# Substitutions in a nanobody against a bacterial N-acetyltransferase

The surface this nanobody covers, on an N-acetyltransferase from Pseudomonadota, is built from the enzyme's N-terminus, neighbouring strands and loops, and the start of a helix. It mixes hydrophobic side chains with charges of both signs. All structures and binding changes here are computed, not measured.

Target: MDALEIVEWRSFDDESTFFAAMGRFFASPMVRRECGGYPLNDGPFYRWFILRSRHDRRVLGFISVERQEKVLHLRQGYVRAEVRGIGLFRELLTQALAHADSAGLDCSTRVQCASAPFLEKYGFVIKTTRGEWITMYRSNKNA

Starting nanobody: DVQLVESGGGLVQPGGSLRLSCAASESISSTTELAWYRQGPGEQRELVAVIFSDGSTRYADSVKGRFTISRDNAKNMVYLLMSNLRPEDTAVYYCNRFGLGPWGQGTQVTVSS

Predicted starting complex, target first:
């Protein structure tokens, strides 16, 4: 039995529950700093994969994705510093990619160049480079 | 508030074993997740192992297969059994609730030939 769970939410399905759990991350200077200096974003085509403890529902990390037509954009990912190093972000990424695969979607993400070796393990390839930022793309898995 | 005090550190040769202990000042709920962290010289503190309320465990990749976390709720104790120690395991080891501070003084582990 796993003591952790990943829940899949859209903020508009139940805004009070979503922001009760997630609002602190939207307001956190630490999260903003670790997400490249950009505040967390949300919108009508966003979906959130949220990793939390089953027993106390404390949120440990998340990844947000945004669907634009037939591409799922991986937007922002975060795992609390105190719980890094035990594969939690990999689990979040795996769930987001499983969602894309089940929906027949390609994935795109914009990351710094240092992230490329990690993402290549999940089927992403570099498509463009613009300064220190790169766009990586992953084709729908089941052709 | 619950205080967690680490002990059992020491000097050990590469390949050796050591068991760290963490004593709680009062009863800890069986639903509390407990963890060991470490901080090497000039490094950031890192999670080493966690034991969850259902008894399941997770480990950092660098220690998988060598370290075992366990707990004894009747004694309010958490343990870290470290085997096949390497110089890279040299650090101050801290026990705490998973994902929470504050931090105690820790216990020093030194792996040196």
């Amino acid at each position: 039995m796993d003591a952790l769970e990943i829940v899949e939410w859209r903020s508009f399905d139940d805004e009070s529950t979503f922001f009760a759990a997630m609002g602190r991350f939207f307001a956190s200077p630490m999260v903003r700093r670790e997400c490249g200096g950009y505040p967390l974003n949300d919108g009508p085509f966003y979906r959130w994969f949220i990793l939390r403890s089953r027993h106390d529902r404390r949120v440990l990390g998340f990844i947000s994705v945004e669907r634009q037509e037939k591409v799922l954009h991986l937007r922002q990912g975060y795992v609390r510093a105190e719980v890094r190093g035990i594969g939690l972000f990999r689990e979040l990424l795996t769930q987001a990619l499983a969602h894309a695969d089940s929906a027949g979607l390609d994935c795109s993400t914009r990351v710094q160049c240092a992230s490329a070796p990690f993402l290549e393990k999940y089927g992403f390839v570099i498509k463009t480079t613009r300064g220190e930022w790169i766009t990586m793309y992953r084709s729908n898995k089941n052709a | 508030d619950v205080q967690l005090v680490e002990s059992g550190g020491g000097l050990v040769q590469p390949g050796g074993s050591l068991r760290l202990s963490c004593a709680a000042s009062e009863s800890i709920s069986s639903t509390t997740e407990l963890a060991w962290y470490r901080q090497g010289p000039g490094e950031q503190r890192e999670l080493v192992a966690v034991i969850f309320s259902d008894g399941s465990t997770r480990y950092a990749d660098s220690v998988k297969g060598r370290f075992t976390i366990s707990r004894d709720n009747a004694k309010n104790m958490v343990y870290l059994l470290m085997s096949n120690l390497r110089p890279e395991d040299t650090a101050v080891y801290y026990c705490n609730r998973f994902g929470l501070g504050p931090w105690g003084q820790g216990t020093q582990v030194t792996v040196s030939s």

Numbering runs sequentially along each chain, without an antibody scheme. Both chains start with an S53 and an R58, so watch whose is meant. Each step alters the running best, initially the starting nanobody, and is compared with it.

## Step 1: E33->D and F52->Y

Problem: Do E33->D and F52->Y together help or harm binding?

Solution: They harm predicted binding greatly. The binder's E33, in CDR1, hydrogen-bonds to target S53 and forms a salt bridge with target R58, while F52, in CDR2, rests against target A3 and L4. The variant cannot be placed reliably. Aspartate shortens one side chain and tyrosine adds a hydroxyl to the other, but this step cannot separate their effects.

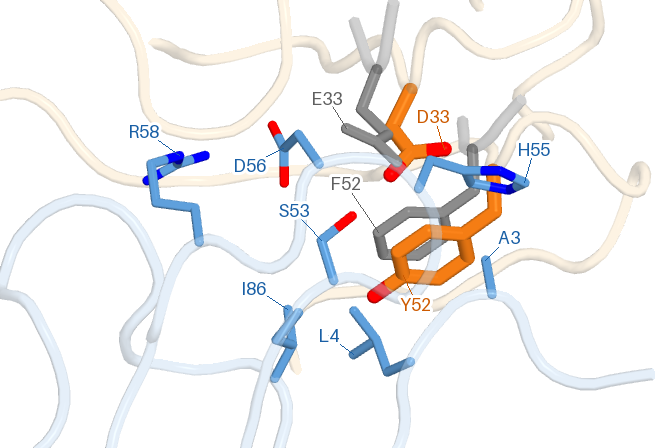
E33->D and F52->Y near target A3, L4, S53 and R58, with old side chains in gray, new ones in orange and target residues in blue. In every panel, a dashed line is a polar contact in that particular model; some don't hold up in repeat predictions, and the text doesn't count them.

## Step 2: R58->K

Problem: Does R58->K favour binding or disfavour it?

Solution: It is predicted to disfavour it. The binder's R58, in CDR2, pairs with target D2 and E91 and lies against I86. Lysine keeps the charge, yet no dependable pose emerges. Arginine's longer reach and broad guanidinium group may matter here.

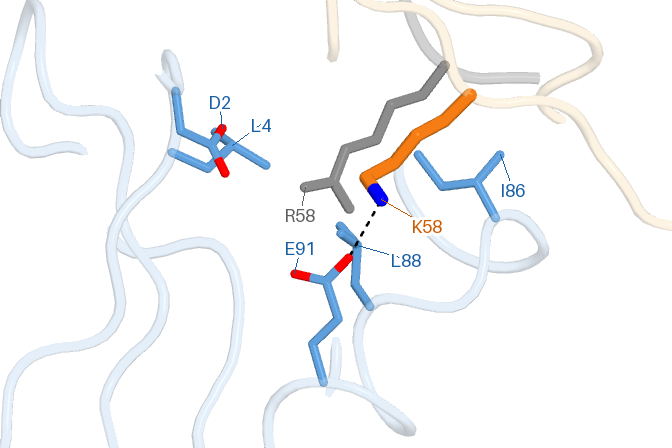
R58->K beside target D2, I86 and E91.

## Step 3: S53->L

Problem: Is the S53->L variant worth synthesizing for tighter binding?

Solution: Yes, the predicted gain is large. Neither serine nor leucine at this CDR2 position holds a steady contact with the target, and the binder's G99 loses its backbone hydrogen bond to target R80. The contacts do not explain the gain, though leucine might influence the loop's shape. This variant becomes the running best.

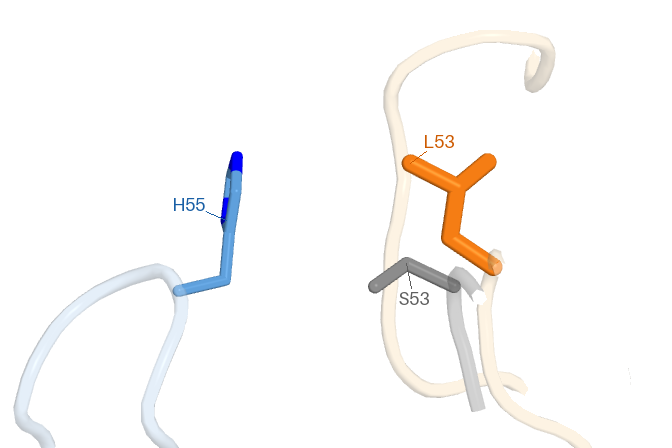
The binder's S53->L near target H55.

## Step 4: L100->W

Problem: Would the L100->W variant bind more weakly than the running best, or more strongly?

Solution: More weakly, the prediction says. The binder's L100, in CDR3, leans on target R58, whereas tryptophan only grazes R58 and E82. The binder's L53 gains contact with target H55, but its E33 loses the hydrogen bond to target S53 and its D54 comes close to the like-charged target D2. The bulky ring may shift how the nanobody sits. Leucine stays.

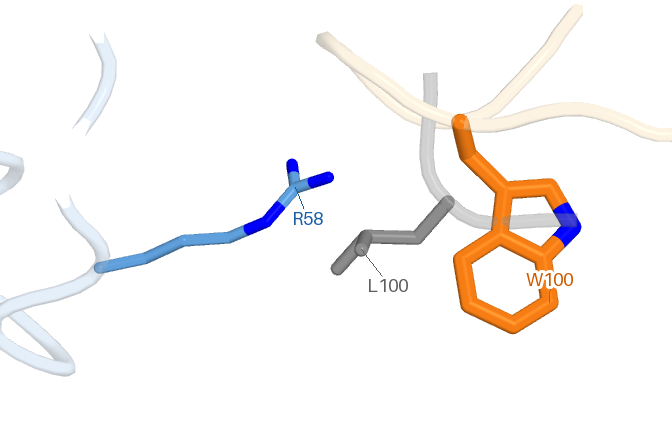
L100->W beside target R58.

## Step 5: D54->W and R58->K

Problem: What is the net effect of D54->W with R58->K?

Solution: A large loss in predicted binding. In the running best, CDR2's D54 brushes target M1 and A3, and the binder's R58 contacts target I86 and pairs with E91. The variant finds no convincing position. Lysine was unfavourable earlier, so tryptophan cannot take the blame alone.

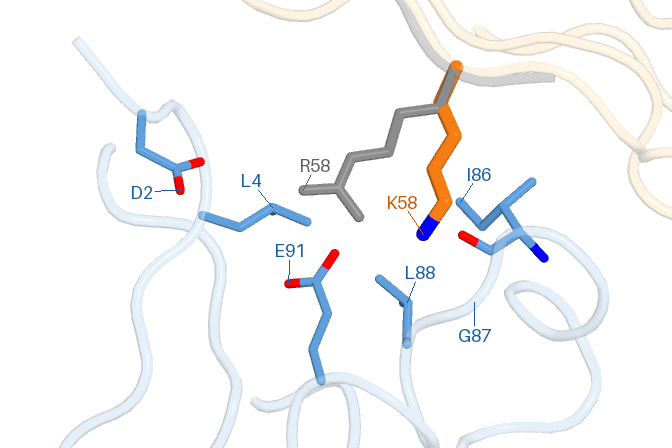
R58->K, overlaid on the earlier design's pose, near target D2, I86 and E91.

## Step 6: R58->K with L53 in place

Problem: Does R58->K alone help or harm the current running best?

Solution: It harms predicted binding. This time lysine is modelled keeping both the salt bridge to target E91 and the contact with I86, and it also touches L88. Those contacts do not account for the drop, but charge alone seems insufficient to replace arginine.

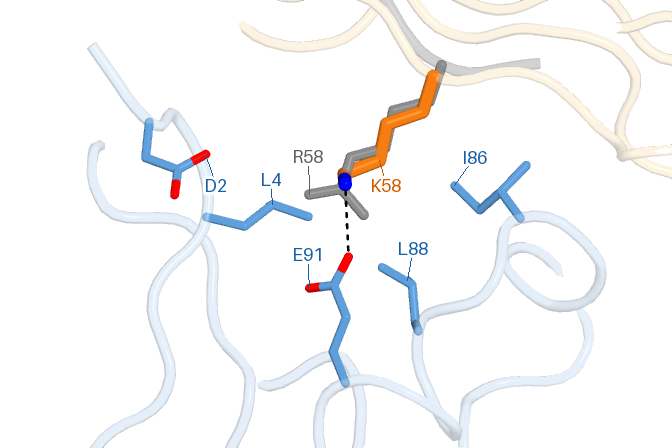
R58->K among target I86, L88 and E91.

## Step 7: T57->A

Problem: Does T57->A favour binding or disfavour it?

Solution: Neither, it seems, as predicted binding is about the same. Neither threonine nor alanine at this CDR2 position engages the target consistently, which fits the result. The binder's neighbouring R58 picks up a contact with target M1, to no evident benefit. T57 stays.

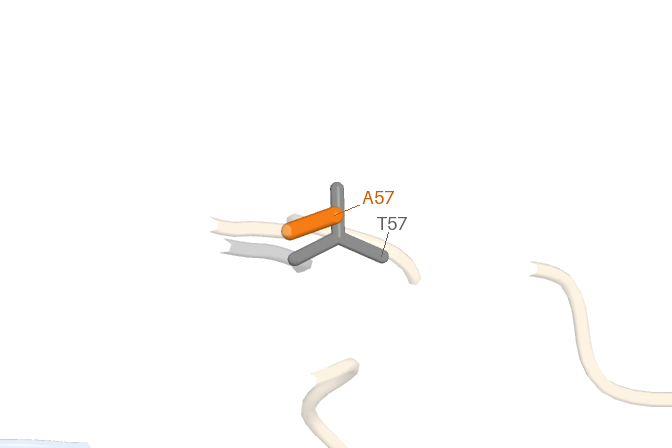
T57->A, with no target residue close enough to be drawn.

## Step 8: R58->S and F98->A

Problem: Is the variant with R58->S and F98->A worth making for tighter binding?

Solution: No, it is predicted to bind far worse. The binder's F98, in CDR3, nestles against target L60, V83 and I86, and its backbone hydrogen-bonds to target R58. Alanine removes that ring, while serine removes the charge that pairs with target E91. No trustworthy pose remains, and either loss could be responsible.

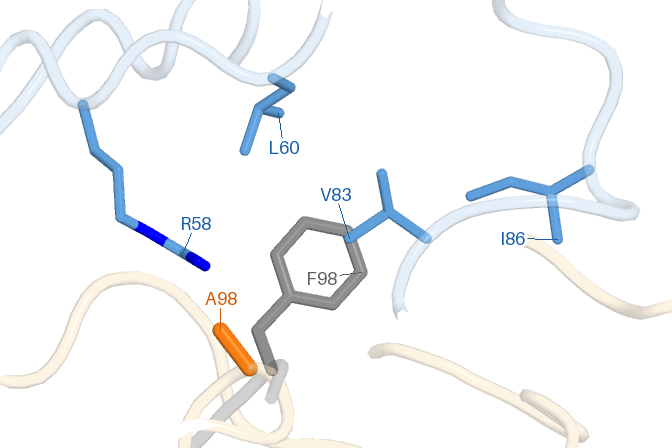
F98->A, overlaid on the earlier design's pose, facing target L60, V83 and I86.

## Step 9: G99->N and L100->I

Problem: Would G99->N with L100->I give weaker binding or stronger?

Solution: Much weaker, by the prediction. In CDR3, G99 skims target E82 and L100 rests on target R58. After the substitutions, the nanobody's placement is uncertain. Asparagine adds a side chain and isoleucine branches close to the backbone, so either might distort the loop beside F98.

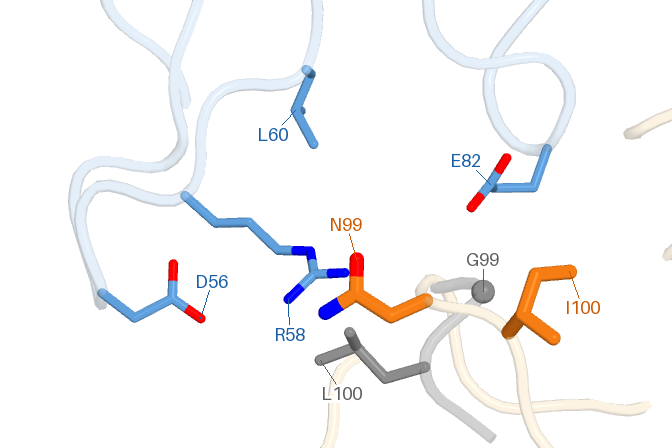
G99->N and L100->I near target R58 and E82.

## Step 10: T32->Y and G99->N

Problem: What is the net effect of T32->Y with G99->N?

Solution: A large predicted loss. CDR1's T32 sits against target H55, where tyrosine would need much more room, and G99 lies lightly against target E82. The modelled complex is unreliable. G99->N is shared with the previous step, which makes it a suspect without isolating it.

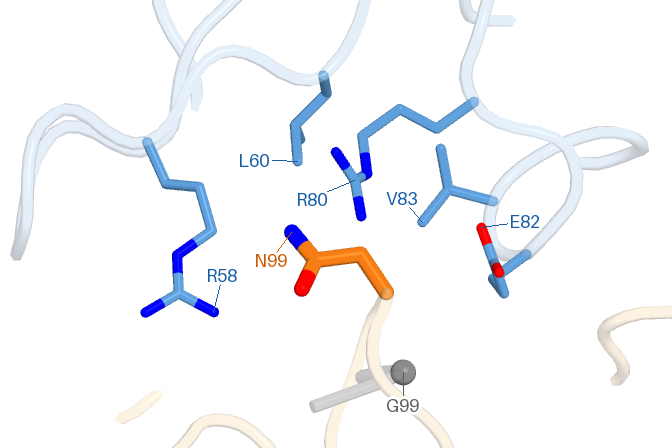
G99->N near target R80, E82 and V83.

## Step 11: S30->M

Problem: Does S30->M help or harm binding?

Solution: It is expected to harm it. Serine at this CDR1 position makes only glancing contact with target H55, and methionine does no more. The contacts leave the loss unexplained, although a longer hydrophobic side chain may be left exposed here.

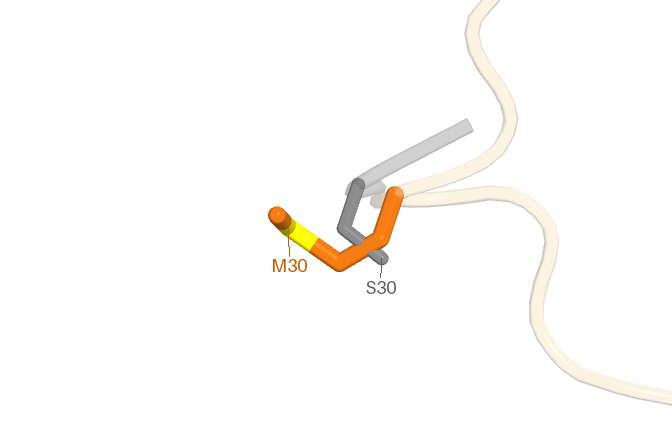
S30->M, with no target residue near enough to appear.

## Step 12: Y59->W and G99->F

Problem: Do Y59->W and G99->F favour binding or disfavour it?

Solution: They strongly disfavour it in the prediction. CDR2's Y59 just reaches target G85 and I86, and G99 just reaches target E82. With larger residues at both positions, no clear binding mode emerges. Light contact may not mean spare room, though either substitution could be the cause.

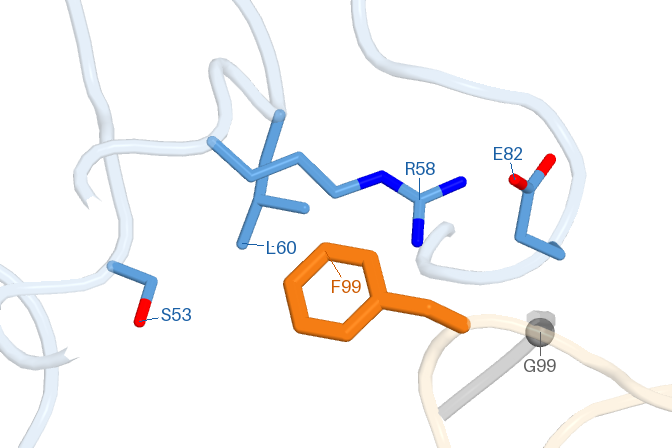
G99->F near target R58, L60 and E82.

## Step 13: G99->Q and L100->F

Problem: For tighter binding, is G99->Q with L100->F worth synthesizing?

Solution: No, predicted binding is far worse. Glutamine replaces the glycine by target E82, phenylalanine replaces the leucine on target R58, and the pose becomes doubtful. Every G99 replacement so far has come with a large loss, suggesting that CDR3 needs glycine's small size or backbone freedom. Each came with a second substitution, however.

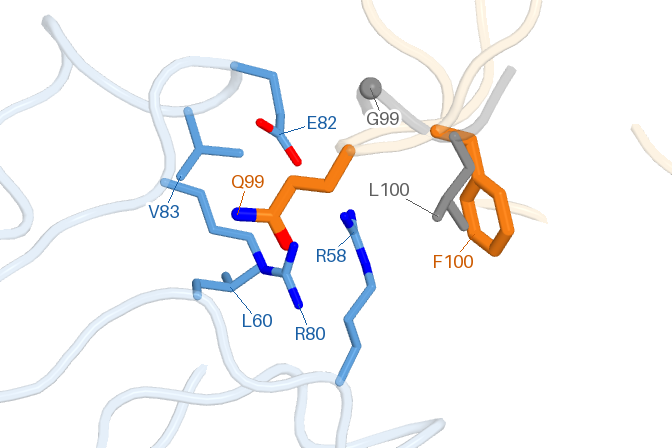
G99->Q and L100->F, overlaid on the earlier design's pose, near target R58 and E82.

## Step 14: F52->Y

Problem: Would the F52->Y variant bind more weakly or more strongly?

Solution: Much more weakly, according to the prediction. The binder's F52 lies against target A3 and L4, and adding a hydroxyl is enough to leave no credible pose. That nonpolar spot may lack room or a hydrogen-bond partner for it. This substitution could explain step 1 by itself.

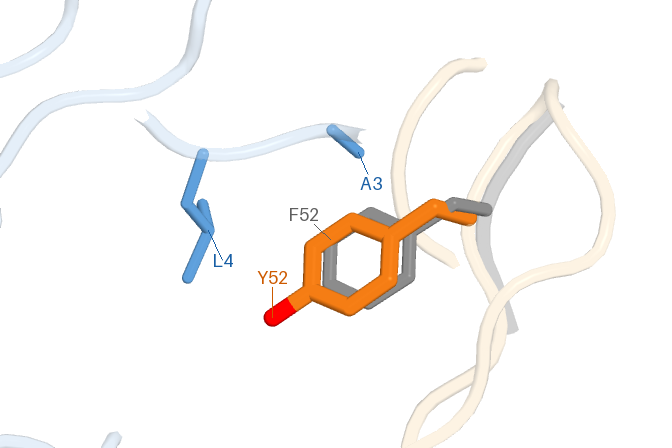
F52->Y against target A3 and L4.

## Step 15: L100->Y

Problem: What is the net effect of L100->Y?

Solution: A net loss in predicted binding. Tyrosine keeps leucine's contact with target R58. The binder's L53 also meets target H55, and its D61 gains a salt bridge to target R90, but its E33 loses the hydrogen bond to target S53. As with tryptophan, an aromatic ring here may nudge the interface into a poorer fit.

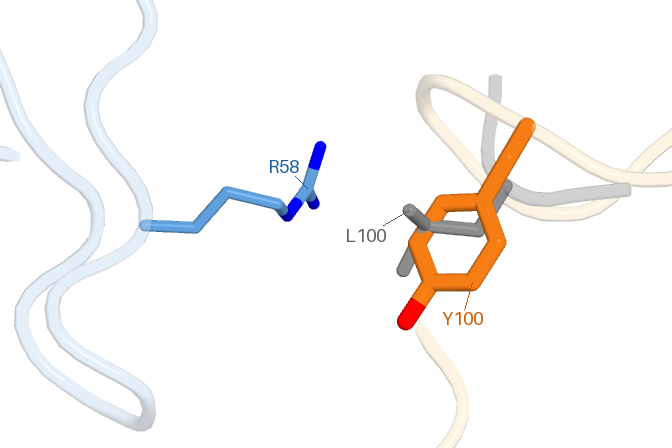
L100->Y beside target R58.

## Step 16: E33->D and L100->R

Problem: Do E33->D and L100->R together help or harm binding?

Solution: They help predicted binding. The binder's E33 hydrogen-bonds to target S53 but sits near the like-charged target D56. The shorter D33 gives up both, only brushing target S53 and H55. R100 forms a salt bridge with D56 and still lies against target R58, despite their shared positive charge. Elsewhere, the binder's L53, D54 and D61 gain contacts with target H55, A3 and R90, respectively.

Trading repulsion for attraction at D56 is a plausible explanation, but neither substitution is tested alone. Both are carried forward.

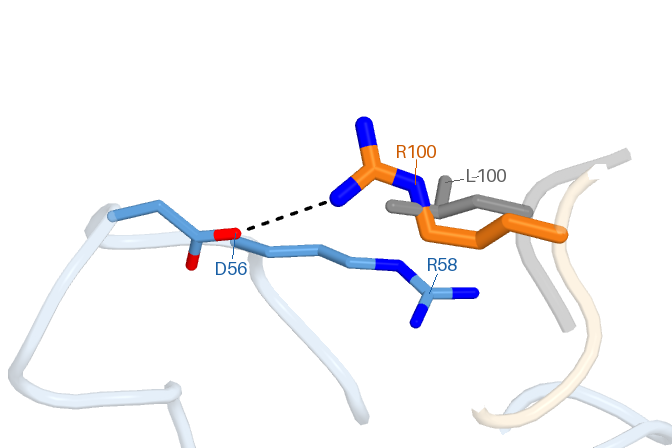
L100->R beside target D56 and R58.

## The overall best design

The best design carries E33->D, S53->L and L100->R. Its predicted binding is far better than the starting nanobody's, and its modelled interface is moderately confident.

Final nanobody: DVQLVESGGGLVQPGGSLRLSCAASESISSTTDLAWYRQGPGEQRELVAVIFLDGSTRYADSVKGRFTISRDNAKNMVYLLMSNLRPEDTAVYYCNRFGRGPWGQGTQVTVSS

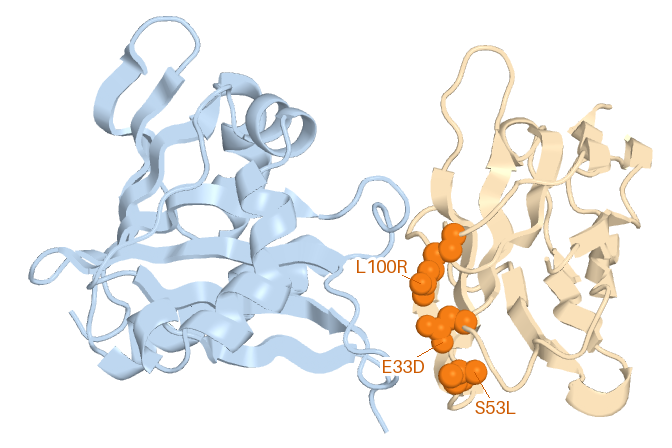
The final complex, with the target in pale blue, the binder in pale orange and side chains that differ from the start as orange spheres.

## What this target wants from a binder

The predictions favour a hydrophobic core, with the binder's F98 against target L60, V83 and I86, and its F52 against target A3 and L4. Framework L47 adds to that core and Y37 hydrogen-bonds to the backbone of target E82, though neither is varied here. Leucine at binder position 53, finally modelled against target H55, gives a large predicted gain for unclear reasons.

Around the core, they favour complementary charges: the binder's R58 for target D2 and E91, its D61 for target R90, and its R100, together with D33, by target D56.

They disfavour tyrosine at binder position 52, lysine at 58, methionine at 30, and tryptophan or tyrosine at 100. Keeping glycine at 99 also looks prudent, although that evidence comes only from paired substitutions.